The binder, a nanobody, covered a patch of strands and loops where methionine, phenylalanine and leucine side chains lay among small and polar residues. This surface belonged to a Cytophagales protein containing an extracellular endo-alpha-(1->5)-L-arabinanase C-terminal domain. All structures and verdicts on binding here were computed, not measured.

Target sequence: MKTILLFCSLIFGLIFTTKAQTSIDITGTWIVQVETDMGSGTPTFVLKQEGEKITGTYTGTFGTSEVTGTLKGEVLHLEISIDGNTLRYDGTASATELKGKVDLAGMATGTFVGKKK

Starting nanobody: QVQLVETGGGLVQAGGSLRLSCATSGFSILLASGGWYRQAPGKERELVASINIFGSTDYADSVKGRFTISRDNAKNTISLEMNSLKPDDTAVYYCNILQKRRGRIENWGQGTQVTVSS

In silico complex, binder last:
């Protein structure tokens, strides 16, 4: 008489539901209102988004230059380098609005609000 | 070393025009405010025109509509175009550059004479 012990292993499957993040697409032309302790201005950003990578063109009083940055969820970082000066824009994005803080090479600081053209 | 040099002054008839230029060396005017001031003999130095880092301008009432301040960041210059000049515009004109860099740094040129004859 051979007794076969069957081990029933209960496998708890972990169901990972990967929710698609709400995709914010900031590709386009943005009119950005900038307010600093050294004055106010309205530069234009032409942005292109590829995944989390942002590229584009800044046009304003400081000249025309390349923009680089990231959009990670709603968290926006944009950077421009002009004549060895780093201009930093850090904040949040939606489909219709960019907003946050600006640091113009430590020589002016303030806020920005961008609207899609 | 930081230097500001004003040019473009001189003698002109009333109703004439001059263009003043301020060339900077030893620093960039990028992210700096600019201004033109004037001083006539026996008078206090007065603001004529200003331009901020974003290119926004302001003018004394006495010159509004006749004078235009501008900046060229690539050429590192601040300019004042003066039209419809009057004898009362006779003064030494000074360029001023203001930066926020570890505090406030203010630089002045040595001035250029403008003389408007009647």
């Amino acid at each position: 008489m051979k007794t076969i012990l069957l081990f029933c292993s209960l496998i708890f499957g972990l169901i990972f539901t990967t929710k698609a993040q709400t995709s914010i697409d900031i590709t386009g032309t943005w009119i950005v209102q900038v307010e600093t302790d050294m004055g106010s201005g309205t530069p234009t950003f032409v942005l292109k988004q590829e995944g989390e990578k942002i590229t584009g063109t800044y046009t304003g009083t400081f000249g025309t230059s390349e923009v680089t940055g990231t959009l990670k969820g709603e968290v926006l970082h944009l950077e421009i380098s002009i004549d060895g000066n780093t201009l930093r824009y850090d904040g949040t994005a939606s489909a219709t609005e960019l907003k946050g803080k600006v640091d113009l090479a430590g020589m002016a600081t303030g806020t920005f609000v961008g609207k899609k053209k | 070393q930081v230097q500001l040099v004003e040019t473009g002054g001189g003698l002109v008839q009333a109703g004439g025009s001059l263009r003043l230029s301020c060339a900077t060396s030893g620093f960039s005017i990028l992210l700096a405010s600019g201004g033109w001031y004037r001083q006539a003999p026996g008078k206090e130095r007065e603001l004529v025109a200003s331009i901020n880092i974003f290119g926004s301008t302001d003018y004394a009432d006495s010159v509004k509509g006749r004078f235009t301040i501008s900046r060229d960041n690539a050429k590192n210059t601040i300019s004042l175009e003066m039209n419809s000049l009057k004898p009362d515009d006779t003064a030494v004109y000074y360029c001023n550059i203001l930066q926020k860099r570890r505090g406030r740094i203010e630089n002045w040129g040595q001035g250029t004479q403008v003389t408007v004859s009647s």

Numbering runs sequentially along each chain, not by an antibody scheme. Every substitution was made in the binder, starting from the parent, the best design so far.

Initially, L30 and L31 of CDR1 and I53 and F54 of CDR2 gathered around target F62. In CDR3, K100 formed a salt bridge with target D37, and R101 rested on target M107.

## Candidate 1: CDR1 and CDR2

S33->R + I53->V + S56->L lowered computed binding. I53 had lain against target M38 and F62, while the serines only grazed target M38 and S40. No reliable pose emerged, so the cost of shortening I53 could not be separated from that of enlarging the serines.

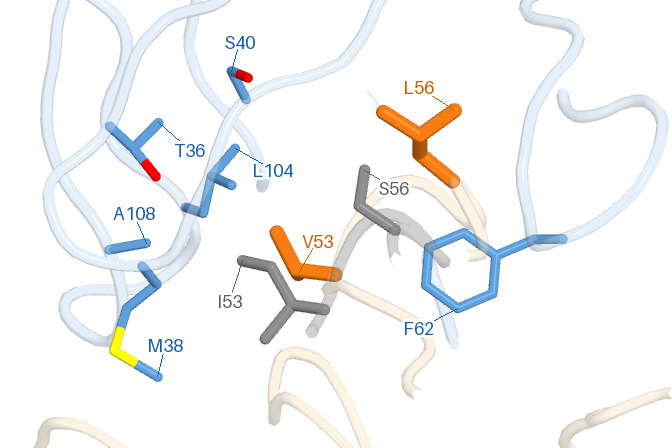
I53->V and S56->L near target M38, S40 and F62, with old side chains gray, new ones orange and target residues blue. Here and below, any dashes link polar atoms that lie close in one sampled model; the discussion ignores those that don't recur across predictions.

## Candidate 2: Positions 31, 52 and 54

With L31->N + N52->Q + F54->V, the modelled interface deteriorated sharply, leaving no dependable pose. L31 had met target F62, N85, L104 and M107, and F54 had spread over target G39, S40, G41, F62 and their neighbours. Losing two large nonpolar side chains was a plausible cause, though the lightly engaged N52 changed too.

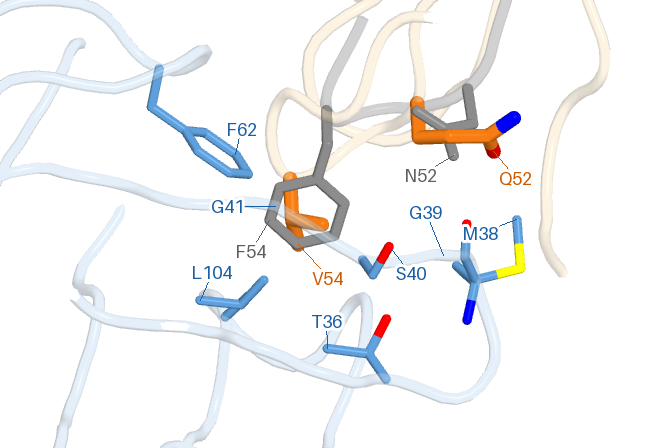
F54->V and N52->Q beside target M38, G39, S40 and F62.

## Candidate 3: Positions 31 and 55

L31->K + G55->Y was predicted to destabilize the complex severely, and the binder could not be placed with confidence. Lysine brought charge to a largely nonpolar site, while tyrosine added bulk where glycine had skimmed target T61. Either could have been responsible.

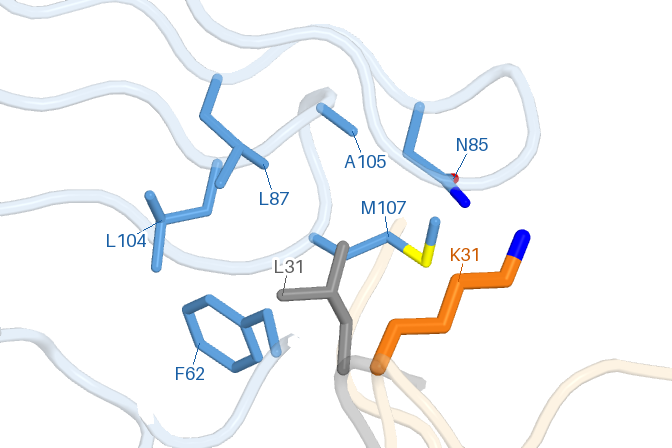
L31->K laid onto the earlier design's pose, near target F62, N85 and L104.

## Candidate 4: All three loops

Computed binding fell steeply with L31->N + G55->Q + K100->R, again without a trustworthy pose. Arginine preserved the charge that had paired with target D37. Suspicion fell more on position 31, where a polar replacement had now featured in three large losses, though never alone.

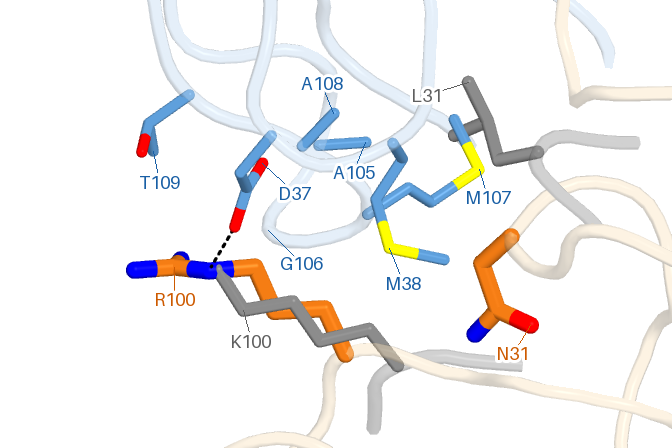
K100->R and L31->N with target D37, M38 and M107.

## Candidate 5: Position 55

G55->H improved the modelled interface and was carried forward. Histidine, like glycine, made only glancing contact with target T61. Next door, F54 gained target M38 but lost target V34 and its backbone hydrogen bond to T61. The loop may have settled differently, but the contacts did not explain the gain.

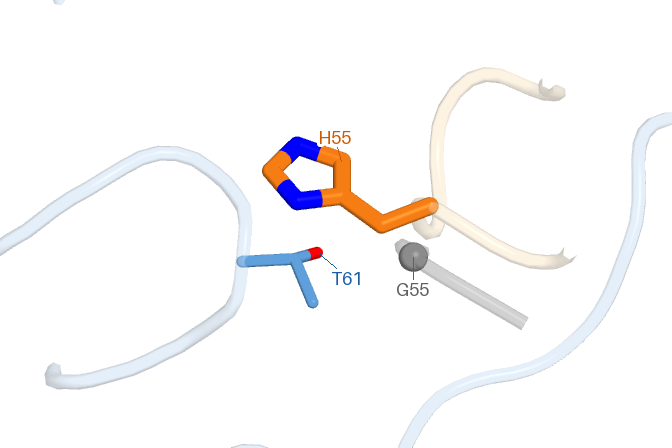
G55->H next to target T61.

## Candidate 6: Positions 99 and 101

Q99->K + R101->P sent computed binding down. In CDR3, lysine kept glutamine's contact with target M107, but proline gave up arginine's and merely brushed target G106. K100 also left target M38. Looser CDR3 packing may have outweighed a new hydrogen bond from binder N52 to the M38 backbone.

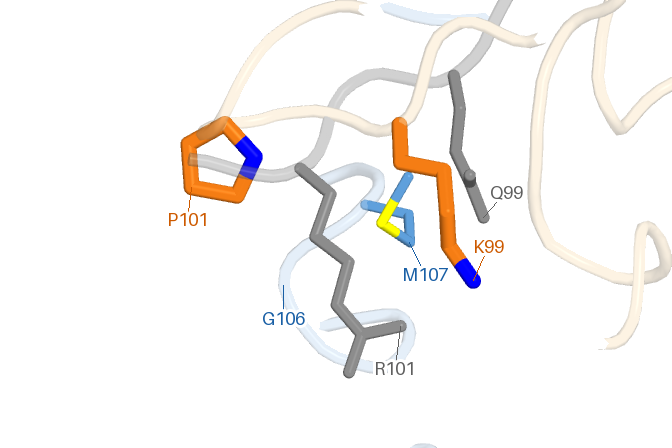
R101->P and Q99->K near target G106 and M107.

## Candidate 7: Positions 53 and 100

The modelled interface worsened with I53->V + K100->H. Valine kept target F62 but traded M38 for M107. Histidine also settled on target M107, abandoning lysine's contact with M38 and its salt bridge to D37. Shorter and mostly uncharged, it was a poor partner for aspartate, although its effect was not isolated.

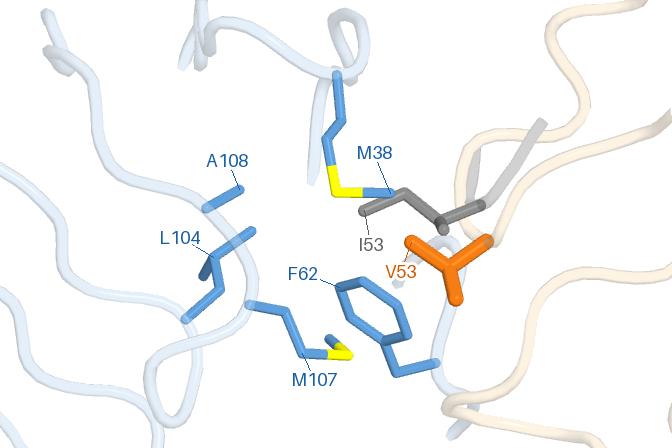
I53->V among target M38, F62 and M107.

## Candidate 8: Positions 31 and 101

L31->V + R101->I was predicted to destabilize the complex. Valine retained target F62 and N85 but exchanged M107 for A105, and isoleucine found no lasting partner. Both positions thus let go of target M107, while binder I53 and K100 lost target M38. Reduced cover of these methionines may have mattered.

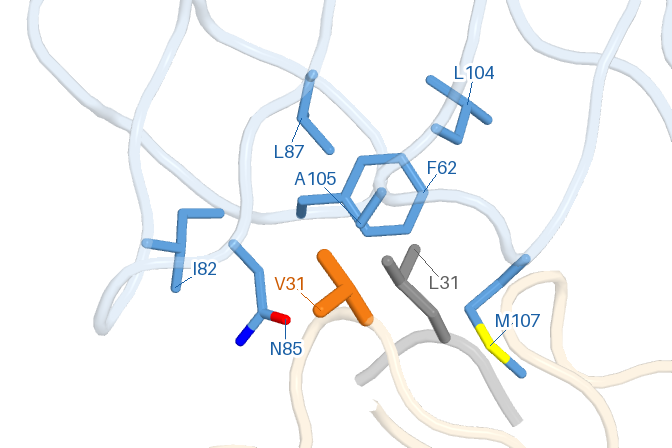
L31->V facing target F62, N85, A105 and M107.

## Candidate 9: Positions 34, 53 and 101

G34->A + I53->L + R101->P raised computed binding and gave a new parent. Position 34 still had no steady target contact, and leucine kept target M38 and F62. Proline, this time alongside Q99, lay against target N85 and M107. Binder S28 reached target D83, and L31 shifted from target M107 to L87.

The N52 hydrogen bond to the target M38 backbone appeared too, but it had also formed in candidates 6 to 8. Proline may have steadied CDR3, though no single substitution could be credited.

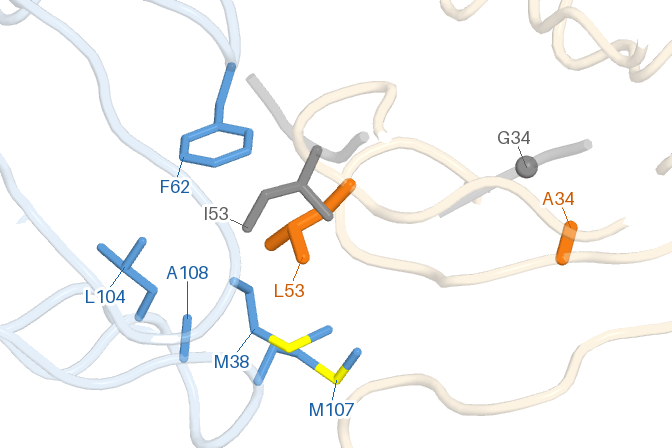
I53->L and G34->A with target M38, F62 and M107.

## Candidate 10: Positions 31 and 52

L31->Y + N52->T made the modelled interface far worse, with no credible pose. Tyrosine brought a ring and a hydroxyl to the site formed by target F62, N85 and L87. Threonine may have been too short to keep asparagine's bond to the target M38 backbone. The two effects remained entangled.

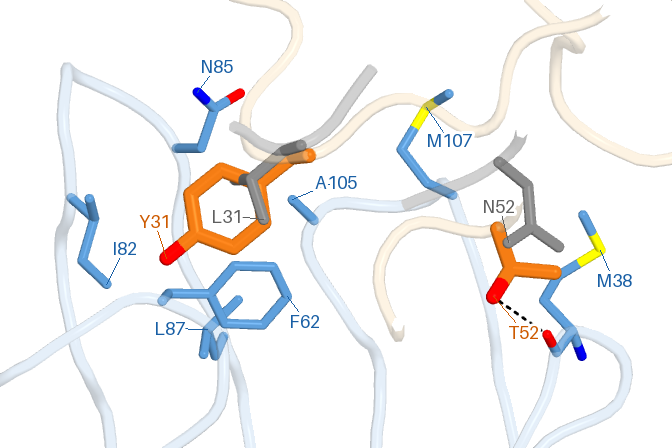
L31->Y and N52->T near target M38, F62, N85 and L87.

## Candidate 11: Positions 30, 31 and 54

Computed binding went down with L30->W + L31->S + F54->Y. Tryptophan extended beyond target F62 and I82 to N85, L87 and A105, and hydrogen-bonded to the I82 backbone. Tyrosine kept the contacts of F54 and added target T36 and T61. Serine, however, lost target F62 and L87, suggesting that bulk nearby could not replace nonpolar packing from position 31.

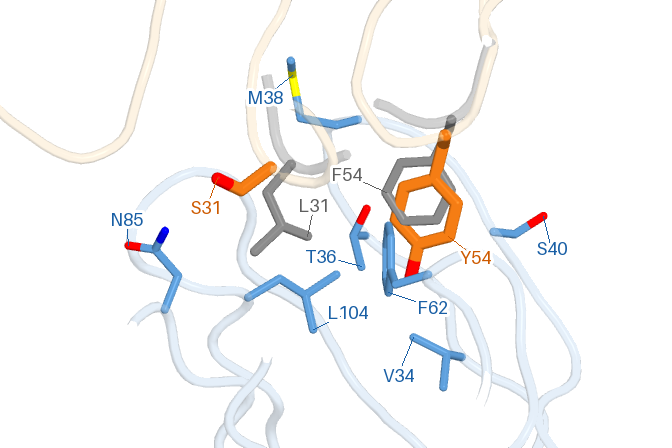
F54->Y and L31->S around target T36, M38, F62 and N85.

## Candidate 12: Positions 30 and 31

L30->V + L31->F was predicted to stabilize the complex, and both substitutions were kept. Valine held target F62 but released I82. Phenylalanine took over I82 and added A105 to leucine's target contacts with F62, N85 and L87. The smaller neighbour may have made room for the ring.

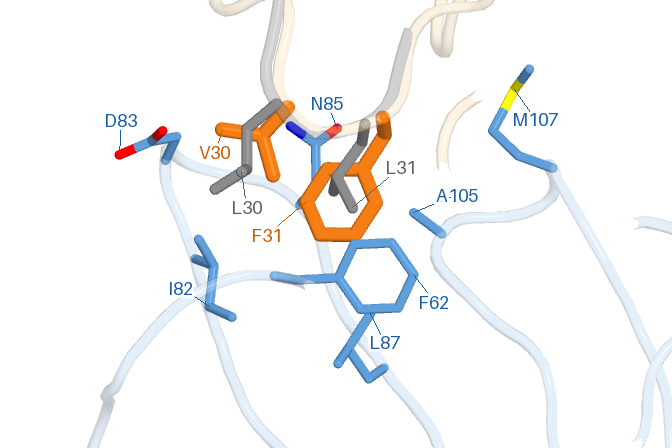
L31->F and L30->V against target F62, I82, L87 and A105.

## Candidate 13: Positions 31 and 53

F31->L + L53->I left computed binding essentially unchanged, so the parent stayed. Leucine kept all the ring's target contacts except A105, and isoleucine swapped target M38 for M107. Binder P101 and N52 picked up A105 and M38, respectively, and V30 reached target I82. Such compensation suggested that an aromatic ring was not essential at 31.

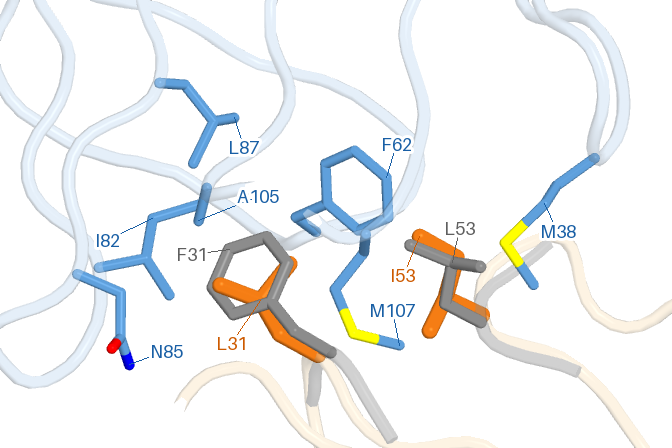
F31->L and L53->I with target M38, F62, A105 and M107.

## Candidate 14: Position 99

Q99->I alone caused a large drop in computed binding. Glutamine had rested on target M107, which isoleucine scarcely reached. Binder P101 lost its packing on target N85, and R102 its hydrogen bond to that residue. Glutamine therefore seemed to help position the rest of CDR3.

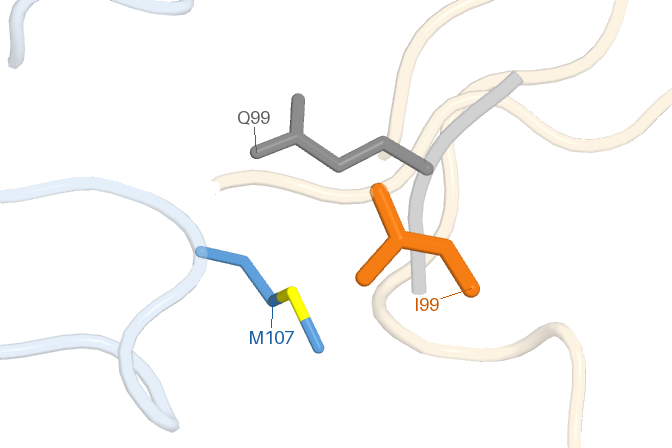
Q99->I beside target M107.

## Candidate 15: CDR2 and CDR3

The modelled interface deteriorated greatly with L53->I + Q99->W + R102->H. Isoleucine lost target M38, while tryptophan kept M107. Histidine preserved arginine's hydrogen bond to target N85 but not the one to the G84 backbone. Since I53 had been tolerated in candidate 13, the CDR3 substitutions were the likelier cause.

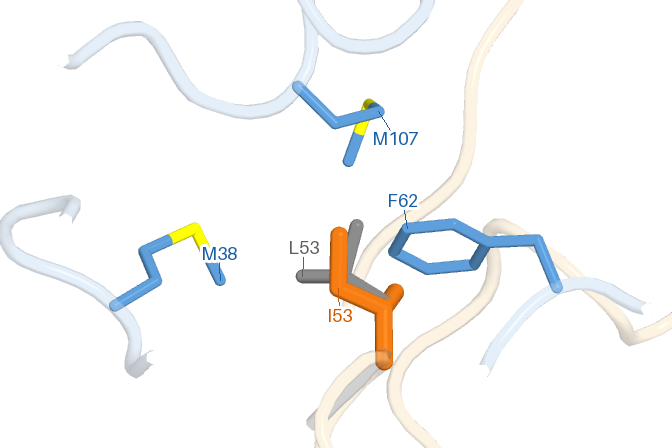
L53->I near target M38, F62 and M107.

## Candidate 16: Positions 31 and 102

F31->P + R102->Y was predicted to destabilize the complex strongly and yielded no convincing pose. Proline could hardly fill the ring's site between target F62, I82 and L87, and may have distorted CDR1. Tyrosine lacked the multiple donors with which arginine had bonded to target G84 and N85.

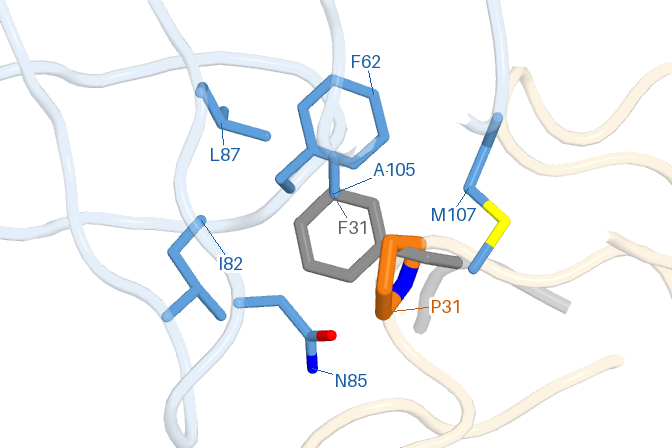
F31->P facing target F62, I82, N85 and L87.

## What the predictions favored

Candidate 12 was the best design, with a confidently modelled interface and far better computed binding than the start. It carried L30->V + L31->F + G34->A + I53->L + G55->H + R101->P.

Final nanobody: QVQLVETGGGLVQAGGSLRLSCATSGFSIVFASAGWYRQAPGKERELVASINLFHSTDYADSVKGRFTISRDNAKNTISLEMNSLKPDDTAVYYCNILQKPRGRIENWGQGTQVTVSS

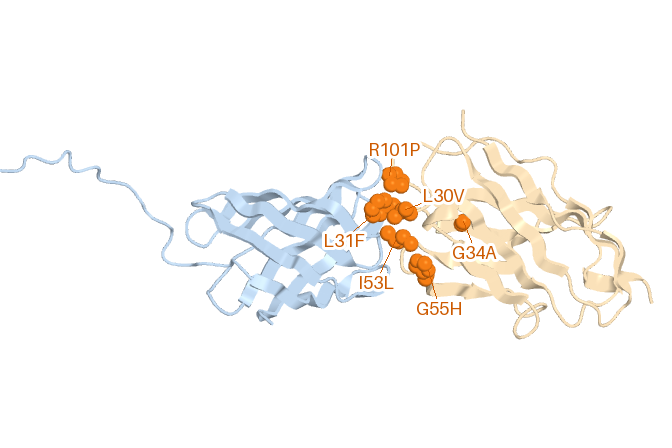
The final complex, with the target pale blue, the binder pale orange and side chains that differ from the start as orange spheres.

The predictions favored nonpolar packing around target F62: valine at binder position 30, phenylalanine or leucine at 31, leucine or isoleucine at 53, and F54 lying across the target stretch from T36 to S40. Histidine was preferred to glycine at 55, for unclear reasons.

Polar contacts bordered this core, with binder S28 hydrogen-bonded to target D83, N52 to the M38 backbone, and R102 to G84 and N85. Binder Q99 and P101 covered target M107, and every candidate that replaced Q99 fared worse.

The clearest substitution to avoid was isoleucine at 99. Polar residues or proline at 31, valine at 53 or 54, and replacements of N52 or R102 also accompanied lower computed binding, though only in combination with other changes.